Edits to an antibody Fv directed at ribosomal protein uL10

The binder covers a largely helical surface of large ribosomal subunit protein uL10, formed by the N-terminal helix and a helical stretch further along the chain. Aliphatic side chains there lie among charged ones, and loops from both variable domains reach across them. All structures and binding effects described here are predictions from modelled interfaces, not measurements.

The target sequence, which may cover only part of the protein, is MPTDAKIRRVDDLKDRLERSSITVAADYTGISVNEMTDLRRRMREAGVDFTVVKNTLTYLASEAAGRPQVREIVQGPTVIAFGYDDPLNVARAISDYIRTTRSALSIRGAVMGDGPVLPPGDVTRMASLPPKPQLVATLLGQLQSPLQRLLGVLNGPLRNLDGVLQARIRQMESPEPSE

The starting design is VH: QVQLVQSGAEVKKPGSSVKVSCKASGGSIRDSALSWVRQAPGQGLEWMGWIFPMEEMTNYAQKFQGRVIITADESSNTAYMELNSLKSEDTAVYYCAKDLRLEYGGYPSFLPIALDIWGQGTMVTVSS VL: DIVLTQTPLSLPVSLGDQASISCRSSQSLLDSNGNTYLHWYLQKPGQSPKLLIYKVSNRASGVPDRFSGSGSGTDFTLKISRVEAEDLGVYFCSQDDFLRYTTFGAGTKLELK

Structure prediction before any mutation:
């Protein structure tokens, strides 16, 4: 790949990382060409921006995007699923694909916005949450419900994840020169 | 720490070529971004191009496009800059320089920034 | 290409003076994440350049705190609070255009008187 093409790929990955609400990384070891074609189609149908990445170009892009922690989930043969809207949609799309096709695809983790790394178990738990409208409907039974209070309950687990992510970022915040 | 040692001074005739070497010690050129910068006598610094061997990337300043070739030999930990079709205006000191690496909470940075470690320079004189 | 214009080209000083060197870019160096890859180098007579300041305001290792960098967008400044004899030489600003190229200003010679 010529240098100009690599730089354009880095710029493209940087832009996707900057715009994303969630970035999910997965190991595609053992995935056939036919399985990869099917996986791409299913991700497109789910509205998930999906791509195979070259890891070192992704490290360049993630550092330039101010999300160097993405490197932690991009190791080995890696595909990335970007979500720009509902992060639960991305988690479900990948998890449902793995479950229903019994795929060798293996989730390594995720990063929500500029927050800290989510381990694979957290991604799986996100995939098990009901869609936001369904969660709201389930909670309306006995609750007094300005929509804001129900959204507060629905955002509780995500807010907790955000708090953990922000604490991790503070631990990592001050880059220093190498000697 | 990392050190860059360049080949010795050269005297060349117009129309010929020169190949300057830059040997690294204390670190690998593979994961370094190495630039070549020249300085004509009494003049400022002029960036010529760079190589990042791990990414298989090279890029050249427009002024030198087609005349400069920058390469690296990872087995000898040495980078090279070859300048072709020499003119008297190419009389300069030629430097190699390595990027600055930062740390992010315990991870060394990957993105090259600035020119931290410089070689001693190689004088190339082009005269008839 | 981005052009960096340094002023003044020559700056005579007395030891102990404050010195200020300007670098102006032909276009904004602010990227989409708020980063600016504008750097300063000192080249003493007969020596290789030495990195002083990276990313506008960060001092490189071993650089005294009398050196400070500031600025944003297109206008950048290097200040020396009290000039010492070892500070004499030529100062260059530079910028990195993300993996593509580096450019330098023409230099500012800091000299006695």
């Amino acid at each position: 790949m010529p240098t100009d093409a690599k730089i354009r790929r880095v710029d493209d990955l940087k832009d996707r990382l900057e715009r994303s609400s969630i970035t999910v990384a997965a190991d595609y070891t053992g995935i056939s060409v036919n399985e990869m074609t099917d996986l791409r189609r299913r991700m497109r149908e789910a509205g998930v921006d999906f791509t195979v990445v070259k890891n070192t170009l992704t490290y360049l892009a993630s550092e330039a995007a101010g999300r160097p922690q993405v490197r932690e989930i991009v190791q080995g043969p890696t595909v990335i699923a970007f979500g720009y809207d509902d992060p639960l949609n991305v988690a479900r799309a990948i998890s449902d694909y793995i479950r229903t096709t019994r795929s060798a695809l293996s989730i390594r983790g995720a990063v929500m916005g500029d927050g800290p790394v989510l381990p694979p178990g957290d991604v799986t738990r996100m995939a098990s949450l009901p869609p936001k409208p369904q969660l709201v409907a389930t909670l309306l039974g006995q609750l007094q419900s300005p929509l804001q209070r129900l959204l507060g309950v629905l955002n509780g687990p995500l807010r907790n994840l955000d708090g953990v992510l922000q604490a991790r970022i503070r631990q990592m915040e001050s880059p220093e020169p190498s000697e | 720490q990392v050190q860059l040692v360049q080949s010795g001074a050269e005297v060349k005739k117009p129309g010929s070529s020169v190949k300057v070497s830059c040997k690294a010690s204390g670190g690998s050129i593979r994961d370094s971004a190495l630039s070549w910068v020249r300085q004509a006598p009494g003049q400022g610094l002029e960036w010529m191009g760079w190589i990042f061997p791990m990414e298989e990337m090279t890029n050249y300043a427009q002024k030198f496009q087609g005349r400069v070739i920058i390469t690296a030999d990872e087995s000898s930990n040495t980078a090279y800059m070859e300048l072709n079709s020499l003119k008297s205006e190419d009389t300069a000191v030629y430097y190699c320089a390595k990027d600055l690496r930062l740390e992010y909470g315990g991870y060394p940075s990957f993105l090259p920034i600035a020119l931290d470690i410089w070689g001693q320079g190689t004088m190339v004189t082009v005269s008839s | 290409d981005i052009v960096l214009t340094q002023t003044p080209l020559s700056l005579p000083v007395s030891l102990g003076d404050q010195a200020s060197i300007s670098c102006r870019s032909s276009q904004s160096l602010l990227d989409s994440n708020g980063n600016t890859y504008l750097h300063w180098y000192l080249q003493k007579p007969g020596q290789s350049p030495k990195l002083l300041i990276y990313k506008v305001s960060n001092r490189a290792s071993g650089v005294p705190d009398r050196f400070s960098g500031s600025g944003s967008g297109t206008d950048f400044t290097l200040k020396i609070s009290r000039v010492e004899a070892e500070d004499l030489g030529v100062y260059f600003c530079s910028q990195d255009d993300f993996l593509r190229y580096t450019t330098f200003g023409a230099g500012t010679k800091l000299e006695l008187k």

Numbering is sequential along each chain rather than by an antibody scheme. Binder residues are marked VH or VL, and unmarked residues belong to the target. At the outset, CDR-H2 lies against T3, K6 and T56, CDR-H3 runs from T56 to E72, CDR-L1 meets E18, A64 and A65, and CDR-L3 covers I7, V10 and D11. Each trial is compared with the reference, meaning the best design up to that point.

1. Per the model, binding after VL N33S moves upward relative to the reference. The CDR-L1 asparagine hydrogen-bonds to E18 and the backbone of A64 while resting against A65. Serine keeps all of this and also bonds to E18 through its own backbone. The shorter side chain plausibly lets the loop settle against the glutamate. This variant becomes the reference.

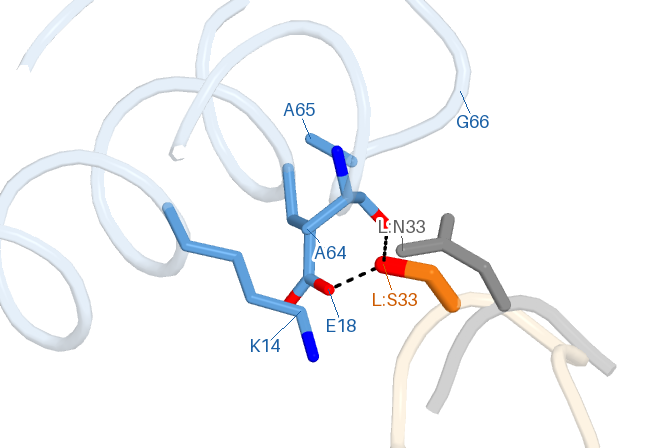
VL N33S beside target E18, A64 and A65, with the old side chain gray, the new one orange and target residues blue. These views use one predicted model apiece and draw its polar contacts as dashes; some don't hold up in repeat predictions, and the text doesn't count them.

2. For VH E56D, the predicted consequence is that binding holds. This CDR-H2 residue bonds to K6 through its backbone, which shortening the side chain leaves intact. VH Y107 loses contact with E72 at no evident cost. The edit is not retained.

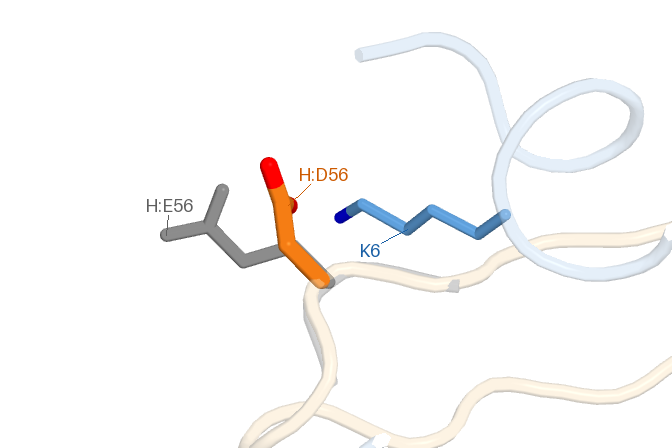
VH E56D beside target K6.

3. According to the prediction, VH F110Y + VL S33N + VL D96E makes the binder much worse at holding the target. In CDR-H3, the tyrosine keeps Y59 but exchanges T56 and L60 for R71. Asparagine at VL 33 forfeits its backbone bond to E18, and VL 96, in CDR-L3, has no stable contact in either form. The VL D31 salt bridge to K14, the VL N35 bond to A64 and the VH L111 contact with L60 also disappear. The reversal of trial 1 probably contributes, but the set is dropped without the blame being resolved.

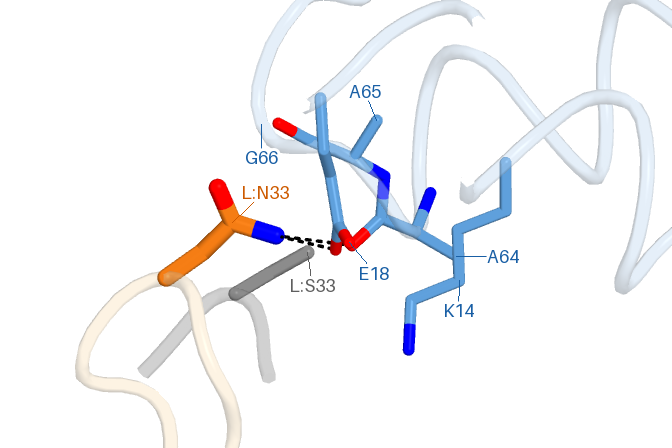
VL S33N near target K14, E18, A64 and A65.

4. The VH E56D + VH S109M variant is expected to bind on a par with the reference. Methionine in CDR-H3 lies against E63, which serine only grazes, while the aspartate loses the backbone bond to K6. VH Y104 moves from E63 to Q69, VH M57 gains I7 and VH Y107 leaves E72. Gains and losses may cancel, and the reference stands.

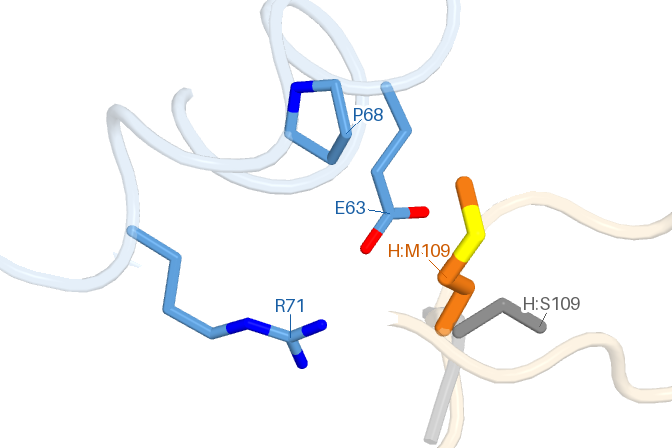
VH S109M near target E63, P68 and R71.

5. Modelled binding after VH E55Q + VL S33P falls steeply. Glutamine in CDR-H2 stays against T56 and L60 and adds L57, but proline merely brushes K14 and E18. With neither a hydroxyl nor a backbone NH, it cannot supply the serine's hydrogen bonds, a likely source of the decline. The binder also shifts position, and VH F110 loses T56 and L60. Both edits are discarded.

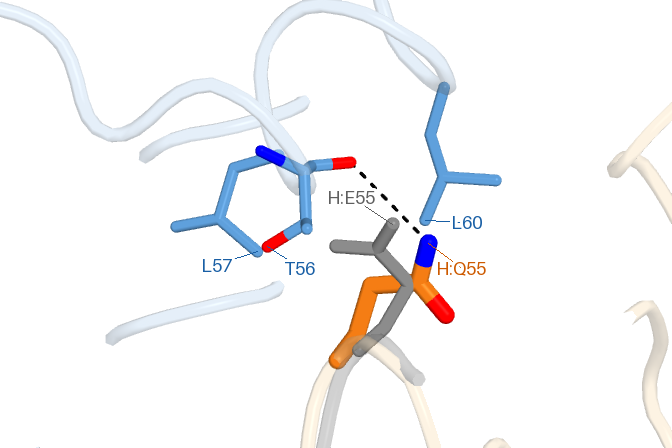
VH E55Q near target T56, L57 and L60, with the old binder superposed on the new pose.

6. With VL S33Q + VL L99W, predicted binding worsens greatly. Glutamine still reaches E18 and A65, but lacks the serine's main-chain bond to E18 and its bond to the A64 backbone. Tryptophan in CDR-L3 meets I7 and V10 just as leucine does, and its bulk may displace neighbouring loops, since VH E56 loses its bond to K6 and VH M57 leaves T3. Either edit could be responsible, and neither is kept.

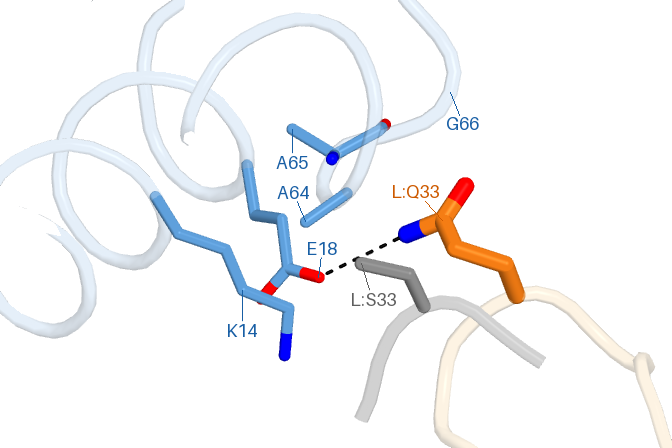
VL S33Q near target E18, A64 and A65.

7. According to the prediction, VH E55M + VH S109M + VH F110Y makes the binder better at holding the target. Methionine at VH 55 gives up a hydrogen bond to T56 but preserves the backbone bond to K6 and the contacts with T56 and L60, a mostly nonpolar patch that may suit it better than a carboxylate. VH M109 lies against E63, and VH Y110 exchanges T56 and L60 for R71. These last edits also appear in trials 4 and 3 without an overall gain, so credit belongs to the combination, which becomes the reference.

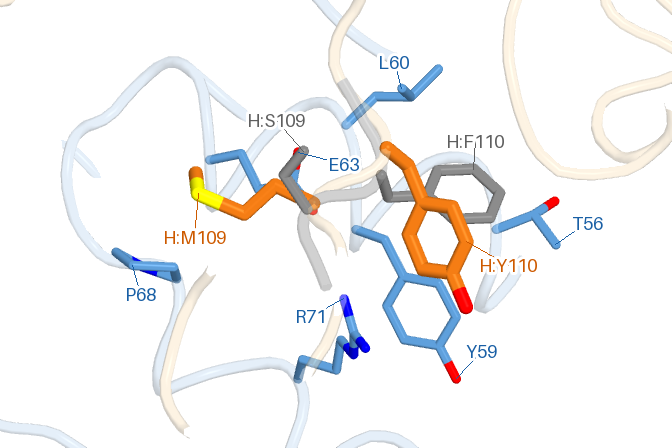
VH F110Y + VH S109M among target Y59, L60, E63 and R71.

8. The VH Y110F + VH L111I variant is expected to bind more weakly than the reference. Phenylalanine reproduces the tyrosine's contacts with Y59, R71 and E63. Isoleucine, branched nearer the backbone, keeps E63 and A64 but no longer reaches L60. That gap is a plausible cause, although VL S33 also leaves A65 and VL F98 leaves D11. The pair is set aside.

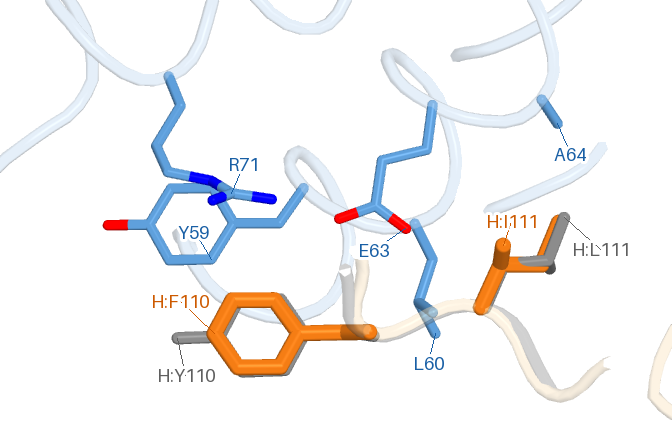
VH Y110F + VH L111I near target Y59, L60, E63, A64 and R71, with the old binder superposed on the new pose.

9. Per the model, binding after VH M57L + VH L111A moves downward. Leucine in CDR-H2 covers T3 and K6 as methionine does, whereas alanine keeps E63 but loses both L60 and A64. New contacts from VL F98 and VL L99 to L60, and a VH E56 salt bridge to K6, apparently fail to compensate. The result again suggests a role for leucine at VH 111, and the reference is unchanged.

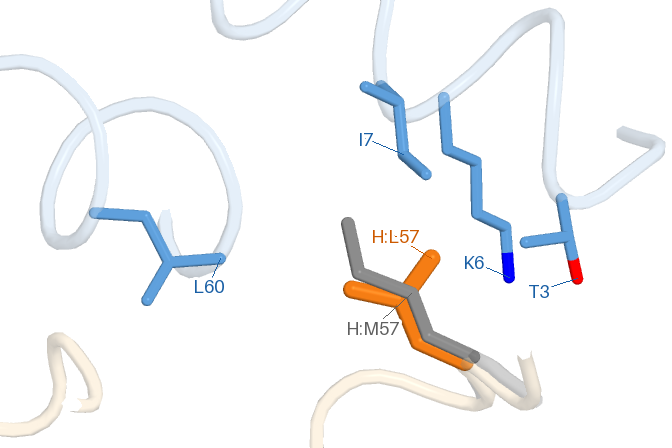
VH M57L near target T3, K6 and I7, with the old binder superposed on the new pose.

10. The predicted consequence of VH M55S + VH N59Y + VH L111N is far weaker binding. The model cannot place this variant reliably, so its contacts are unknown. Small polar residues replace hydrophobic side chains that meet L60, and a large ring replaces a CDR-H2 asparagine at the fringe of T3 and I7. Loss of nonpolar cover is a reasonable but unconfirmed explanation. None of the edits is kept.

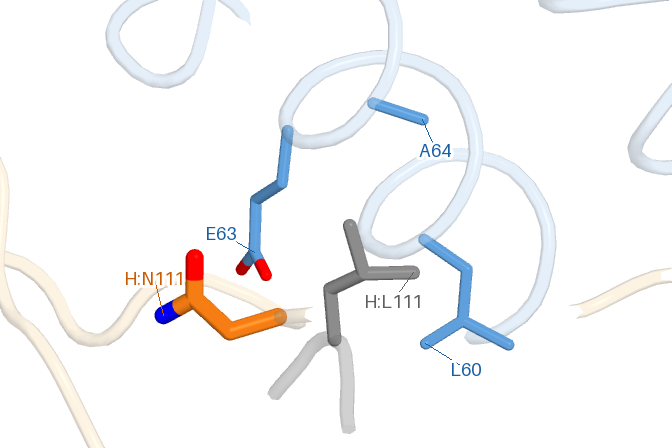
VH L111N near target L60, E63 and A64, with the variant superposed on the earlier design's pose.

11. According to the prediction, VL S32D + VL Y37F leaves the binder much less able to hold the target. In CDR-L1, a serine hydrogen-bonded to E18 becomes a carboxylate close to that same acid, and phenylalanine loses the tyrosine's marginal contact with A64. The VL D31 salt bridge to K14 and the VH P108 bond to R71 also break. Charge repulsion is the likeliest cause, though it is not tested alone, and the pair is dropped.

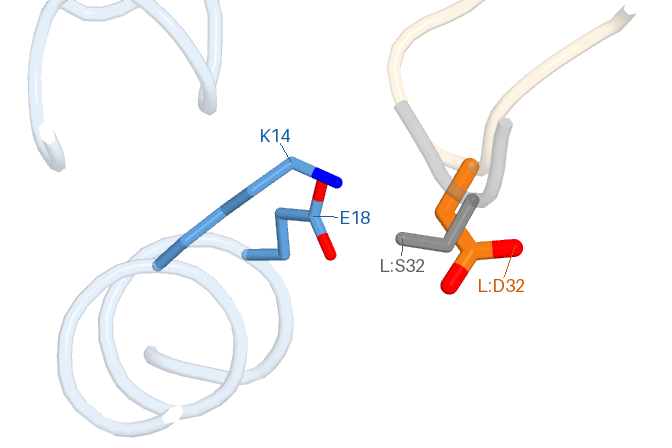
VL S32D beside target K14 and E18.

12. The VL S33R + VL N35Q + VL F98V variant is expected to match the reference in binding. Arginine gives up the serine's hydrogen bonds but lies along E18 and A65, bonds to the A65 backbone and forms a salt bridge with D114, despite approaching the positive R67. Glutamine loses the bond to A64, and valine in CDR-L3 abandons the phenylalanine's contacts with V10, D11, K14 and A64. The new polar contacts may offset these losses, so VL 33 need not always be small. The reference stays.

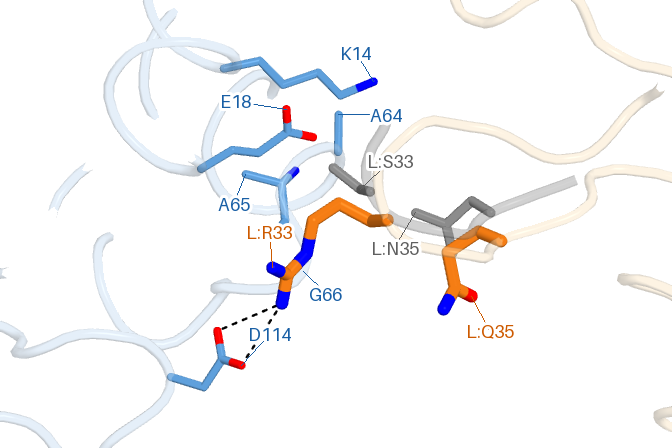
VL S33R + VL N35Q near target E18, A64, A65 and D114.

13. Modelled binding after VH E56D, now on the trial 7 background, moves neither up nor down. Aspartate keeps the backbone bond to K6 and adds a salt bridge to it, while VH Y110 gains a hydrogen bond to R71. An exposed ion pair may gain little over contact with water. Glutamate is retained.

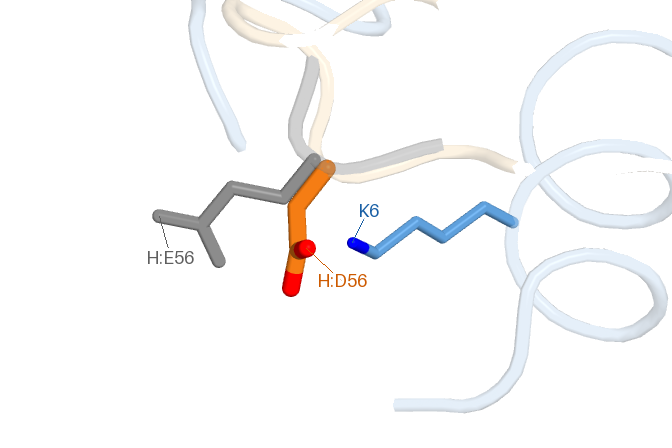
VH E56D beside target K6.

14. For VH G106K, predicted binding holds. Neither glycine nor lysine makes a lasting contact from this CDR-H3 position, so the added charge presumably faces solvent. The edit is not carried forward.

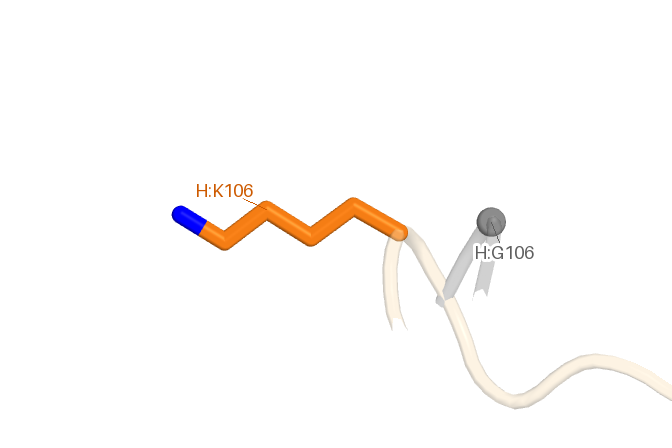
VH G106K, with no target residue close enough to be drawn.

15. According to the prediction, VH N59Q makes the binder no better or worse at holding the target. The longer amide rests against T3 and I7, which asparagine only skims, but this peripheral contact seems to add little. The reference is unchanged.

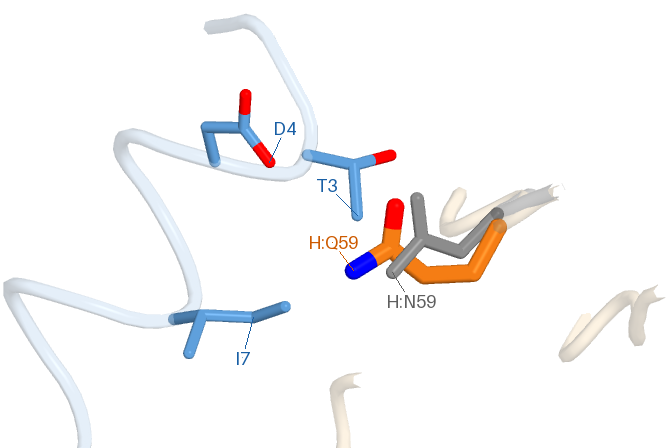
VH N59Q near target T3, D4 and I7.

16. The VL D96T + VL F98P variant is expected to bind more strongly than the reference. VL 96 makes no stable contact before or after, and proline relinquishes the ring's contacts with V10, D11, K14 and A64. VL L99 gains L60, while VH M54 leaves T56 and VH Y110 leaves R71. These contacts do not readily explain the gain, although proline may stiffen CDR-L3 in a useful shape. The pair enters the reference.

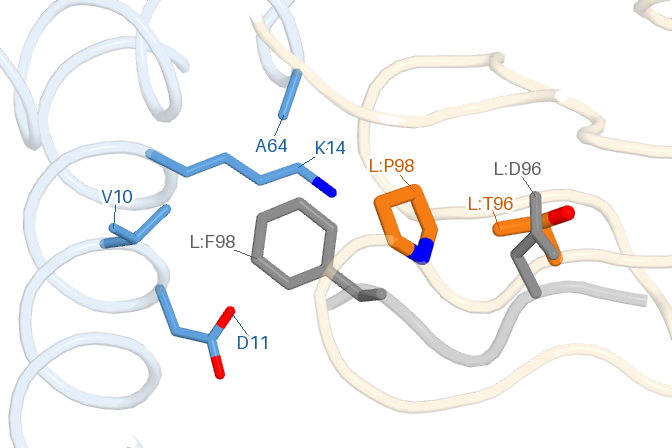
VL F98P + VL D96T near target V10, D11, K14 and A64.

17. Per the model, binding after VH N59T + VH Y104E drops sharply. Threonine loses a faint contact with I7, and glutamate in CDR-H3 loses the tyrosine's hold on P68 and Q69. The binder shifts position, and VH Y107 gains a hydrogen bond to E72. An aromatic ring suits a proline surface better than a carboxylate does, making VH Y104E the likelier cause. Neither edit is kept.

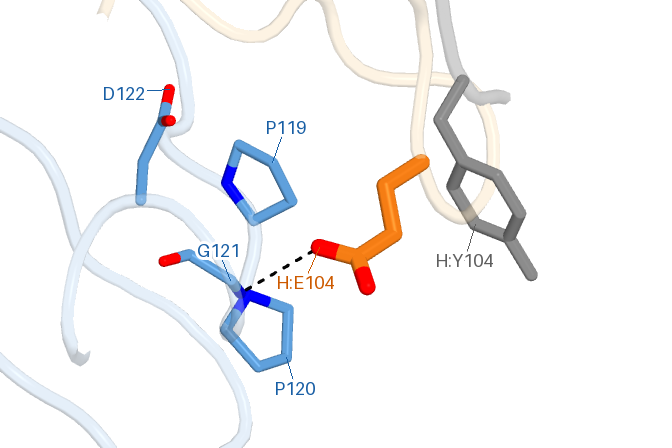
VH Y104E with target P119, P120, G121 and D122, the old binder superposed on the new pose.

The best design overall is that of trial 16, which carries VH E55M + VH S109M + VH F110Y + VL N33S + VL D96T + VL F98P. It is predicted to bind far better than the start, with a confidently modelled interface.

Its sequence is VH: QVQLVQSGAEVKKPGSSVKVSCKASGGSIRDSALSWVRQAPGQGLEWMGWIFPMMEMTNYAQKFQGRVIITADESSNTAYMELNSLKSEDTAVYYCAKDLRLEYGGYPMYLPIALDIWGQGTMVTVSS VL: DIVLTQTPLSLPVSLGDQASISCRSSQSLLDSSGNTYLHWYLQKPGQSPKLLIYKVSNRASGVPDRFSGSGSGTDFTLKISRVEAEDLGVYFCSQTDPLRYTTFGAGTKLELK

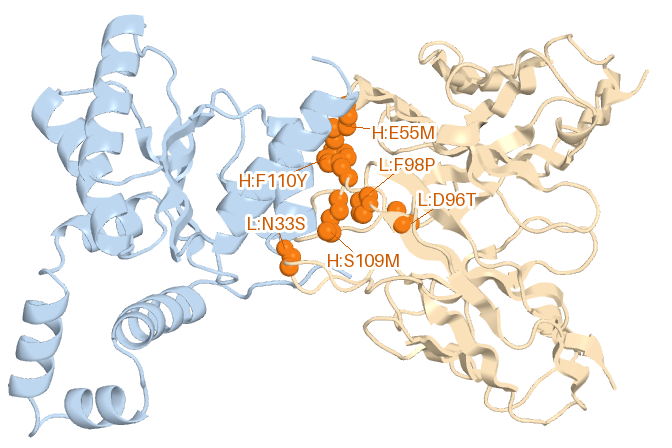
The whole final complex, with the target pale blue, the binder pale orange and side chains that differ from the start as orange spheres.

The predictions favor hydrophobic cover around L60, supplied by methionine at VH 55 and leucines at VH 111 and VL 99, the last also meeting I7 and V10. They favor aromatic rings at VH 104 and VH 110, against P68 and Y59, with methionine at VH 109 beside E63. At E18 they favor hydrogen-bond donors, notably serines at VL 32 and VL 33, the latter being the only gain traced to a single edit. Salt bridges from VL D31 to K14 and from VL R100 to D11 complete the interface, along with backbone bonds to K6, E63 and R71. The conservative edits at VH 56, glutamine at VH 59 and lysine at VH 106 offer no predicted advantage, and the ring at VL 98 is dispensable. On evidence drawn from combined edits, the changes to avoid are an acid beside E18, proline or glutamine at VL 33, loss of the ring at VH 104, and replacement of VH L111 by a side chain that cannot cover L60.